Student: The target is a MIP18 family-like domain-containing protein from the FCB group, possibly just one domain of it. Its sequence is: MPTAPPVTEEAPATESPAAETSDESLTYVESSGPSADQPPVDKEDLKNRVTDMMRTIFDPEIPVNIYDIGLIYKIEPDDDGIVDLTMTLTTPNCPAAGILPGEVENKAKSVDGVREVRFELTFDPPWNPDMMSEGAKLELGMM

The starting binder is an antibody Fv, numbered sequentially along each chain: VH: EVKLEESGGGLVQPGGSMKLSCAASGFILKYFPMDWVRQSPEKGLEWVAEIKTKVKNYAIHYAESVKGRFTVSRDDSKSSVYLQMNSLRAEDTGIYYCSGFTLAYWGQGTLVTVSA VL: QVVLTQSPGIMSASPGEKVTITCSASSSVDSVYWFQQKPGTSPKLWIYSTSNLISGVPARFRGSGSGTSYSLTISRMEAEDAATYYCQQESDGIITFGGGTKLEIK

Predicted starting complex, target first:
Amino acid sequence: MPTAPPVTEEAPATESPAAETSDESLTYVESSGPSADQPPVDKEDLKNRVTDMMRTIFDPEIPVNIYDIGLIYKIEPDDDGIVDLTMTLTTPNCPAAGILPGEVENKAKSVDGVREVRFELTFDPPWNPDMMSEGAKLELGMM
Amino acid sequence: EVKLEESGGGLVQPGGSMKLSCAASGFILKYFPMDWVRQSPEKGLEWVAEIKTKVKNYAIHYAESVKGRFTVSRDDSKSSVYLQMNSLRAEDTGIYYCSGFTLAYWGQGTLVTVSA
Amino acid sequence: QVVLTQSPGIMSASPGEKVTITCSASSSVDSVYWFQQKPGTSPKLWIYSTSNLISGVPARFRGSGSGTSYSLTISRMEAEDAATYYCQQESDGIITFGGGTKLEIK
């Protein structure tokens, strides 16, 4: 049974919009809405890249990324690049509630190919330690 | 630190109207369903209303006792939740709490007294 | 609407005594939450999803149950446990509370 220290105060958020690269060559540029030349969304690749982004996010109380802790319940992109993303927190009164949902949604939106994120925070089912990956359990000394 | 602060309570005559506010800080309100719960010595704790998030289409549920008279709303850009109370009755008297996150966080409450 | 009936309405316990508070639902529910409230303060979530203690709740507390029958148990009563306890459930978007159990120290 891990005993977490009290939550630290809310850290100030820092930001930087991702730089967008654009091609402004003198070749003719189409301007009529979504281009018919866009390749279909590879949903498995997009799911994997969003998953990898989640592995870069850490819980402030548990020194393991949130994906390996088991806080991400669902990552489901559709054919249009809209991603259903469902997460939880370790407890309903978790101090990370002030920070973590925003970080998760923003980072998921930053993944190339994501058009929209439909973000849900839920406690059904409640998180429990058995939801951690085996590697996370070993790293925290639980097995 | 998560904080919820209710305001707008006071004395009102039966049939009157009152609007309660709840200011949220320490978390990003738009991610959380929010509730109003009231308490009186006669009835104990009584849930009043819940408003869901955008992903749930801002769905609203009311206790039967207040349906048609009360309106819950939210303004996520102002980190605020509201309860408009109309056609107030003596049995609406109580302490009104703003609560969030599956009732994990509670404000201090604001007293509403409905009396002639 | 699911009615939650708590029993007893009021009780006293001596220090060290085991305490059991029950919450009976009029129809089956998925889980029950428990709240502790002391006079002049807001309710505090104490036990969530039937059996999970909120951080900081002493280990002497236990929640259990399923279906229509739920309980909160204190293995050894302490003076600071004197409070009113409420159970709560949600079904079909409608939340109801039990009537409360006032627990006093002898």
């Amino acid at each position: 049974m891990p005993t977490a220290p009290p939550v630290t105060e809310e850290a100030p958020a820092t930001e930087s919009p991702a730089a967008e690269t654009s091609d402004e060559s003198l070749t003719y540029v189409e301007s009529s809405g979504p281009s018919a030349d866009q390749p279909p969304v590879d949903k498995e690749d997009l799911k994997n890249r969003v998953t990898d982004m989640m592995r870069t996010i850490f819980d402030p109380e548990i020194p393991v990324n949130i994906y390996d802790i088991g806080l991400i319940y669902k990552i489901e992109p559709d054919d249009d690049g809209i991603v259903d993303l469902t997460m939880t927190l370790t407890t309903p009164n978790c101090p990370a509630a002030g920070i973590l949902p925003g970080e998760v949604e923003n980072k998921a939106k930053s993944v190339d190919g994501v058009r929209e994120v439909r973000f849900e925070l839920t406690f059904d089912p409640p998180w429990n330690p058995d939801m951690m990956s085996e590697g996370a359990k070993l790293e925290l000394g639980m097995m | 630190e998560v904080k919820l602060e209710e305001s707008g309570g006071g004395l009102v005559q039966p049939g009157g109207s009152m609007k309660l506010s709840c200011a949220a800080s320490g978390f990003i309100l738009k991610y959380f369903p929010m509730d109003w719960v009231r308490q009186s010595p006669e009835k104990g704790l009584e849930w009043v209303a819940e408003i869901k998030t955008k992903v749930k289409n801002y769905a609203i549920h009311y206790a039967e006792s207040v349906k048609g008279r009360f309106t819950v709303s939210r303004d996520d850009s102002k980190s605020s939740v509201y309860l408009q109370m109309n056609s107030l009755r003596a049995e609406d008297t109580g302490i009104y709490y703003c609560s969030g996150f599956t009732l994990a966080y509670w404000g201090q409450g604001t007293l509403v007294t409905v009396s002639a | 609407q699911v009615v939650l009936t708590q029993s007893p309405g009021i009780m006293s316990a001596s220090p060290g005594e085991k305490v059991t508070i029950t919450c009976s639902a009029s129809s089956s529910v998925d889980s029950v939450y428990w709240f502790q409230q002391k006079p002049g303060t807001s309710p505090k979530l104490w036990i969530y999803s039937t059996s999970n203690l909120i951080s900081g709740v002493p280990a002497r507390f236990r929640g259990s149950g399923s279906g229509t029958s739920y309980s909160l148990t204190i293995s050894r009563m302490e003076a600071e446990d004197a409070a009113t306890y409420y159970c709560q459930q949600e079904s079909d978007g409608i939340i109801t509370f039990g009537g409360g159990t006032k627990l006093e120290i002898k």

Where is the site?

Tutor: It spans a target loop containing Pro92 and Asn93, a helix carrying Pro101 and Glu105, and the stretch from Phe119 to Pro126. Binder residues are labelled heavy or light; the rest are the target's. Every structure and binding verdict here comes from computation, not experiment.

Student: Taking that Fv as the baseline, does light Y48G help or hurt?

Tutor: It is predicted to hurt badly. Light Tyr48, a framework residue, rests against Pro92, and the glycine mutant has no reliable pose. Removing the whole side chain may leave that proline unsupported or loosen the binder's backbone.

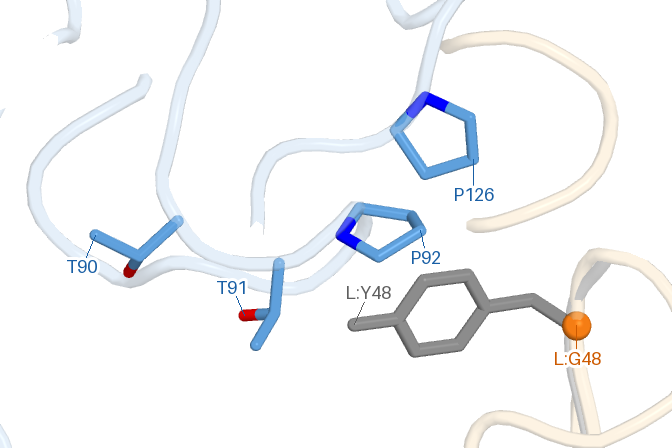
Light Y48G overlaid on the baseline pose near Thr90, Thr91, Pro92 and Pro126, with the old side chain gray, the new residue orange and the target blue. Dashes in these pictures mark polar contacts in a single prediction; the text follows the consensus of the predictions, so the two can differ.

Student: Estimate whether light I54D improves, impairs or maintains binding.

Tutor: It likely improves it. In CDR-L2, light Ile54 lies against Pro92 and Asn93. Aspartate gives up the proline but hydrogen-bonds to Asn93, whose amide plausibly prefers a polar partner. The pose shifts, adding hydrogen bonds from the heavy Ala104 backbone to Asn93 and from light Ser55 to Thr91. This mutant becomes the baseline.

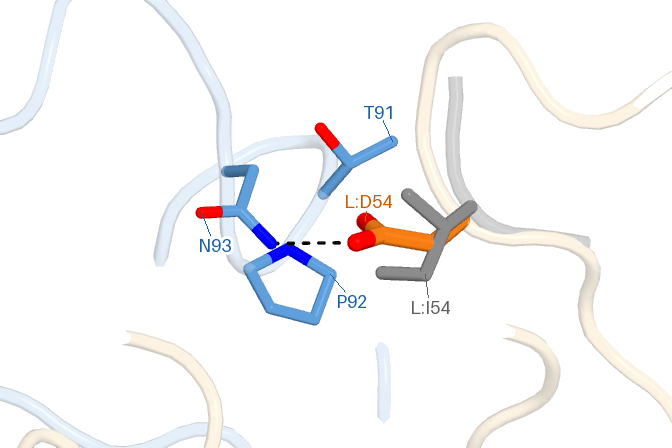
Light I54D beside Thr91, Pro92 and Asn93, with the old binder overlaid on the new pose.

Student: Does light Y48I weaken or strengthen binding?

Tutor: It weakens predicted binding. In this baseline, light Tyr48 reaches Pro92, Phe123 and Pro126. Isoleucine keeps the prolines but misses Phe123. Asn93 also loses its hydrogen bond with heavy Ala104 and its packing with heavy Tyr105 and light Asp54, so the branched side chain may seat the target loop less well. Tyrosine stays.

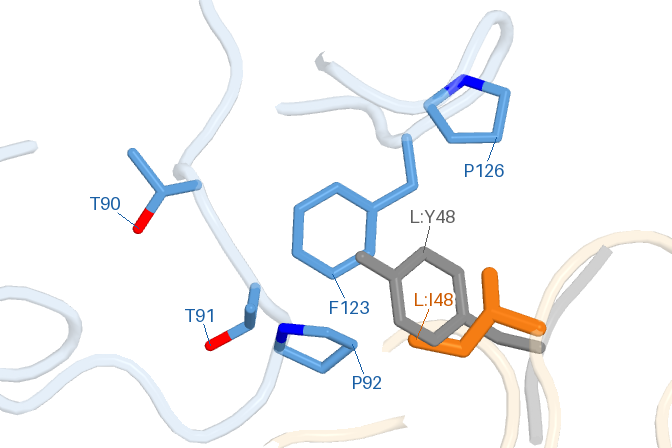
Light Y48I with Thr90, Thr91, Pro92, Phe123 and Pro126.

Student: I'm tempted to drop heavy F27L. Would I miss a better binder?

Tutor: Yes, keep it; it is predicted to bind better and becomes the baseline. Heavy Phe27, in CDR-H1, only grazes Ala97 and Gly98, and leucine just brushes Gly98. The pose moves, but these faint contacts don't explain the gain.

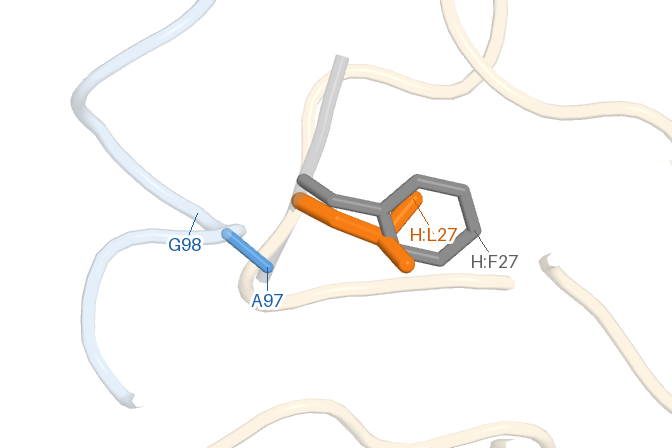
Heavy F27L next to Ala97 and Gly98.

Student: Does heavy N57P help or hurt?

Tutor: Neither, by prediction. This CDR-H2 position makes no lasting target contact as asparagine or proline. Nearby heavy Val55 picks up Arg118 and Phe119 without evident benefit, so the baseline stands.

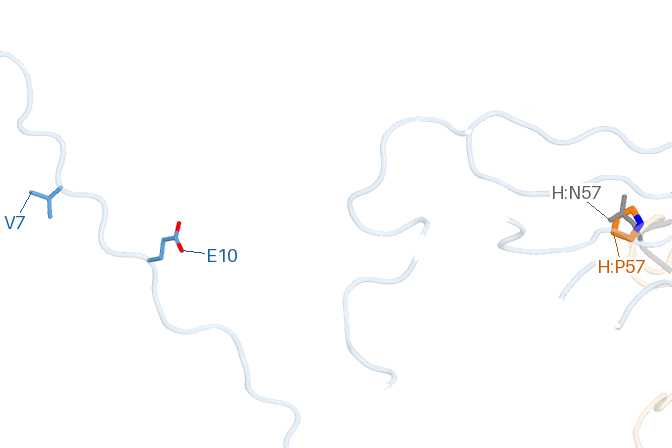
Heavy N57P with the target's Val7 and Glu10.

Student: What is your estimate for heavy Y31T?

Tutor: It likely impairs binding severely. Heavy Tyr31, in CDR-H1, covers Pro101, Gly102, Glu105 and Phe119 and hydrogen-bonds to Glu105. Threonine retains only Phe119, and in the shifted pose heavy Ala104 leaves Pro92. Glycine leaves room on a helix surface for a flat ring, and threonine seems too short to fill it. The substitution is not kept.

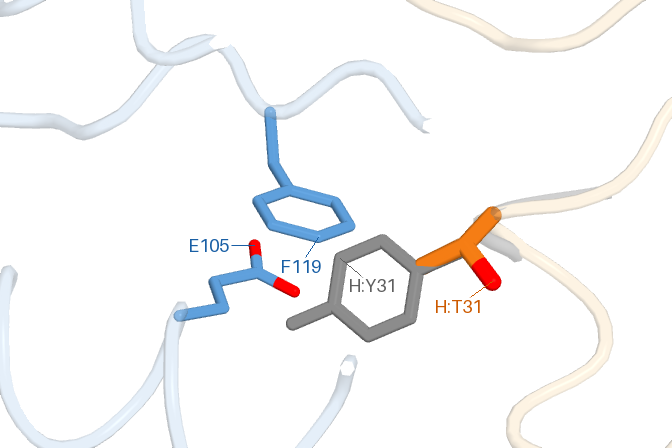
Heavy Y31T near Glu105 and Phe119, with the old binder overlaid on the new pose.

Student: Do heavy G26H, L27V, Y31W and K56R together weaken or strengthen binding?

Tutor: They weaken it in the model, so none is carried forward. Heavy positions 26 and 27 still only skim the target, and heavy Arg56 preserves the lysine's salt bridge to Glu120. Heavy Trp31 hydrogen-bonds to Glu105 and covers Pro101, Gly102 and Phe119, but no longer packs against the glutamate. As the pose shifts, heavy Ala104 loses Pro92 and light Ser55 loses its bond to Thr91. The larger ring could be responsible, but no substitution is isolated.

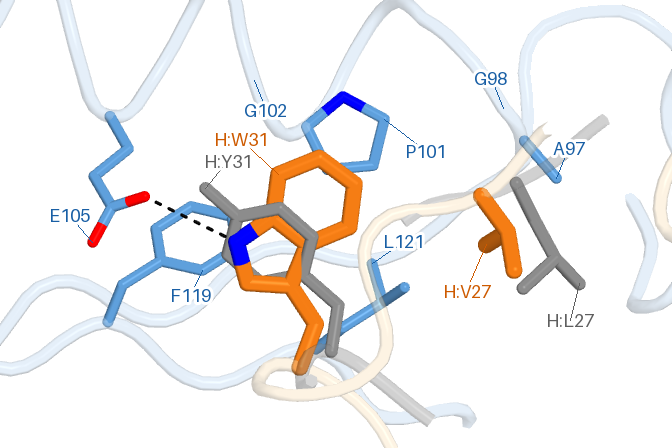
Heavy Y31W and L27V with Ala97, Gly98, Pro101, Gly102, Glu105, Phe119 and Leu121.

Student: Would dropping light D54N mean missing a better binder?

Tutor: No, it is expected to bind about the same. Light Asp54 nestles against Asn93 and hydrogen-bonds to both its side chain and backbone. Asparagine keeps only the side-chain bond, which suggests that a small polar partner matters more than the charge. Aspartate remains in the baseline.

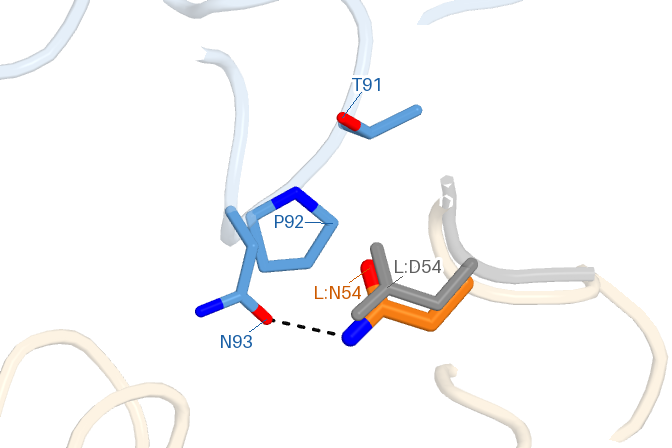
Light D54N beside Thr91, Pro92 and Asn93.

Student: Does combining heavy G26Q, Y31R and F101L with light D54N help or hurt?

Tutor: The prediction is that it hurts greatly. Heavy Arg31 forms a salt bridge with Glu105 but loses Gly102, while heavy Lys30 loses its own bridge to that glutamate, so the charges may compete. In CDR-H3, replacing heavy Phe101 with leucine keeps Leu121 and Phe123 but gives up Thr122. Light Asn54 now touches Asn93 without hydrogen bonding, and heavy Gln26, like the glycine, hardly meets Gly98. The pose shifts too, and the blame can't be apportioned. The baseline is unchanged.

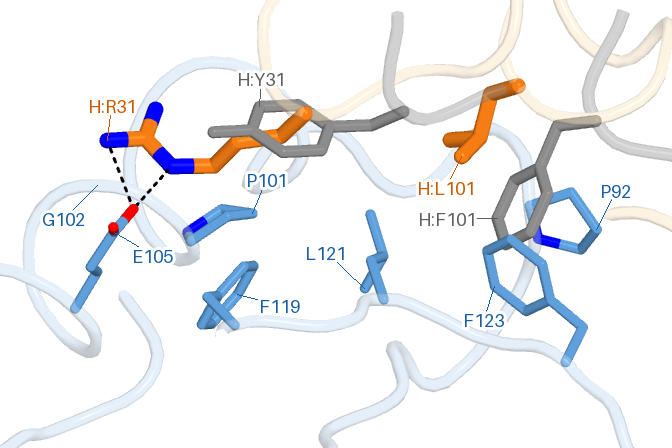
Heavy Y31R and F101L with Pro92, Pro101, Gly102, Glu105, Phe119, Leu121 and Phe123.

Student: Estimate the effect of heavy K30S, K54R, Y58V and Y105E together.

Tutor: They likely impair binding sharply, and no dependable pose emerges. In the baseline, heavy Lys30 pairs with Glu105, while heavy Tyr105, in CDR-H3, hydrogen-bonds to the Pro92 backbone and leans on Asn93. Serine can't form a salt bridge, and glutamate lacks the ring. Heavy Lys54 and Tyr58 have no stable target contacts to lose, so the other two changes are likelier culprits, though neither is tested alone. The set is discarded.

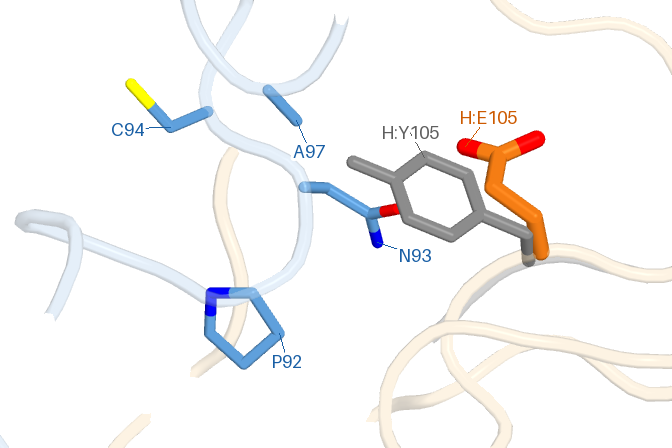
Heavy Y105E near Pro92, Asn93, Cys94 and Ala97.

Student: Do heavy Y31F and T102V with light Y48A and S55D weaken or strengthen binding?

Tutor: They strengthen predicted binding, and all four enter the baseline. Heavy Phe31 covers the same patch as tyrosine without the Glu105 hydrogen bond, so the hydroxyl appears dispensable. In CDR-H3, heavy Val102 brings a nonpolar surface to Pro92, where threonine makes no steady contact. Light Asp55 trades serine's bond to Thr91 for contact with Asn93.

Light Ala48 gives up Pro126 and a hydrogen bond to the Thr90 backbone, yet still meets Pro92 and Phe123. In the shifted pose, light Asn52 gains Phe123 as heavy Phe101 loses it. Alanine may offer support that glycine lacks without isoleucine's awkward shape, or its companions may compensate. No single substitution can take the credit.

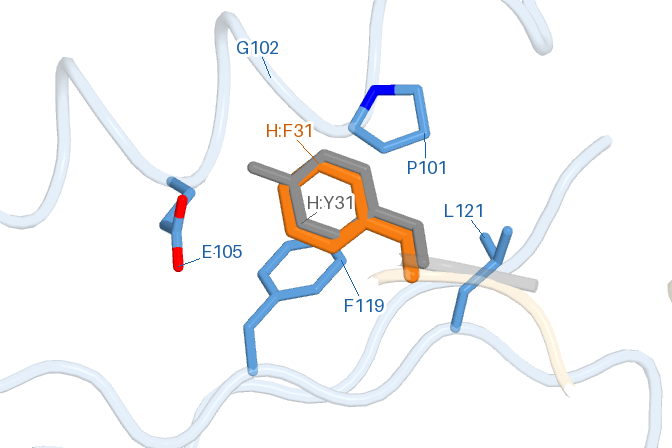
Heavy Y31F with Pro101, Gly102, Glu105, Phe119 and Leu121.

Student: If I drop heavy L27T, do I lose a better binder?

Tutor: No, its modelled binding is about the same. Leucine's faint touch on Gly98 disappears, while heavy Ile28 takes up that glycine and light Asp54 gains Pro92. Heavy position 27 seems peripheral to the interface, and leucine stays.

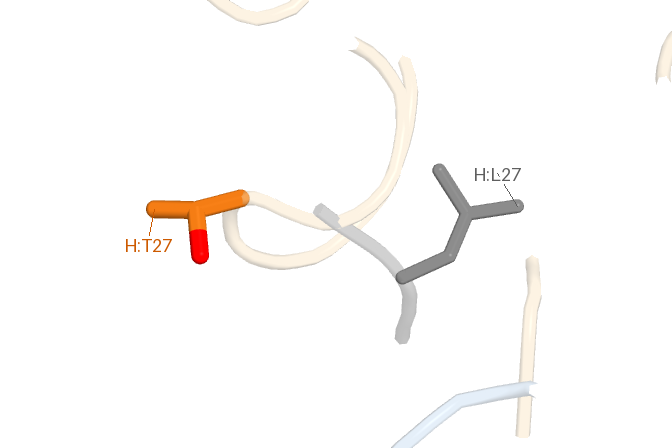
Heavy L27T, with the old binder overlaid on the new pose and no target residue near enough to draw.

Student: Does light D54F help or hurt?

Tutor: It is predicted to hurt badly, leaving no trustworthy pose. Phenylalanine cannot reproduce aspartate's hydrogen bonds to Asn93. Isoleucine can't either, yet it permits a pose in the starting design, so the ring's bulk probably adds to the damage. Aspartate is retained.

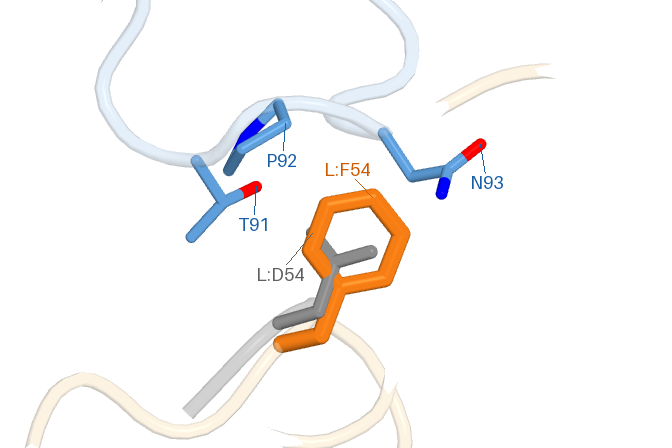
Light D54F overlaid on the baseline pose near Thr91, Pro92 and Asn93.

Student: Would you expect light D55N to improve, impair or maintain binding?

Tutor: It likely maintains it, so the baseline holds. Both residues sit against Asn93 from CDR-L2, suggesting that the charge is unimportant here. The pose shifts and heavy Phe32 meets Ala97, with no clear advantage.

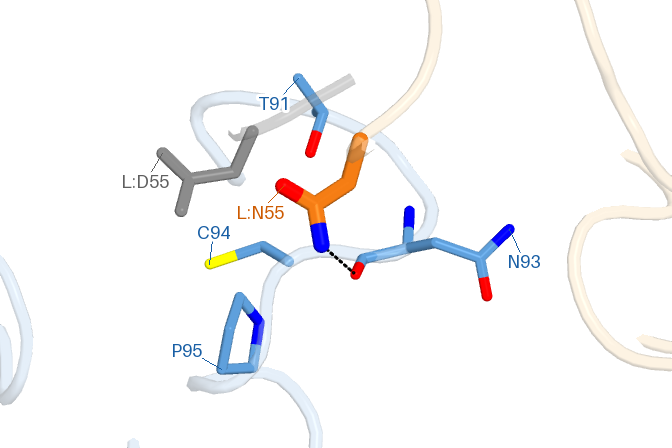
Light D55N with Thr91, Asn93, Cys94 and Pro95.

Student: Which design is best overall?

Tutor: The one carrying heavy F27L, Y31F and T102V with light Y48A, I54D and S55D. It has a confidently modelled interface and is predicted to bind far better than the start. Its sequence is: VH: EVKLEESGGGLVQPGGSMKLSCAASGLILKFFPMDWVRQSPEKGLEWVAEIKTKVKNYAIHYAESVKGRFTVSRDDSKSSVYLQMNSLRAEDTGIYYCSGFVLAYWGQGTLVTVSA VL: QVVLTQSPGIMSASPGEKVTITCSASSSVDSVYWFQQKPGTSPKLWIASTSNLDDGVPARFRGSGSGTSYSLTISRMEAEDAATYYCQQESDGIITFGGGTKLEIK

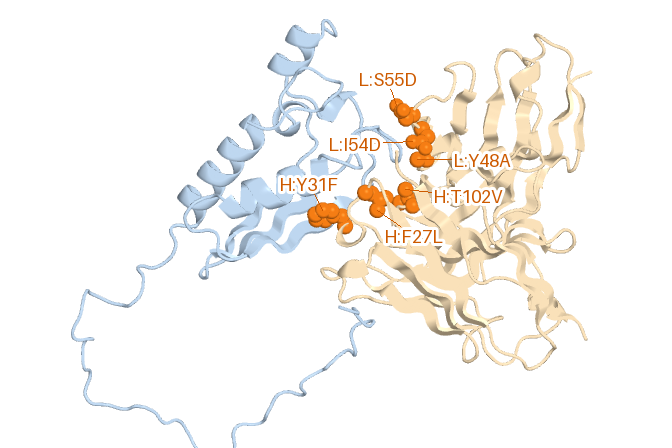
The final complex, with the target pale blue, the binder pale orange and side chains that differ from the start as orange spheres.

Student: So what does this target want from a binder?

Tutor: The predictions favor nonpolar side chains around Pro92, supplied here by heavy Phe101, Val102 and Ala104 and light Leu45 and Ala48. For Asn93 they favor a small hydrogen-bonding residue, aspartate or asparagine, at light 54, with heavy Tyr105 and light Asp55 alongside. The patch at Pro101, Gly102 and Phe119 suits phenylalanine or tyrosine at heavy 31. The best design also keeps heavy Lys30 and Lys56 paired with Glu105 and Glu120, though their individual worth is untested and heavy Lys30 sits near the like-charged Lys109.

The predictions argue against glycine or isoleucine at light 48, large hydrophobic residues at light 54 and threonine at heavy 31. Tryptophan or arginine at heavy 31, and replacing heavy Lys30 or Tyr105, are suspect, but only as parts of combinations that fare worse.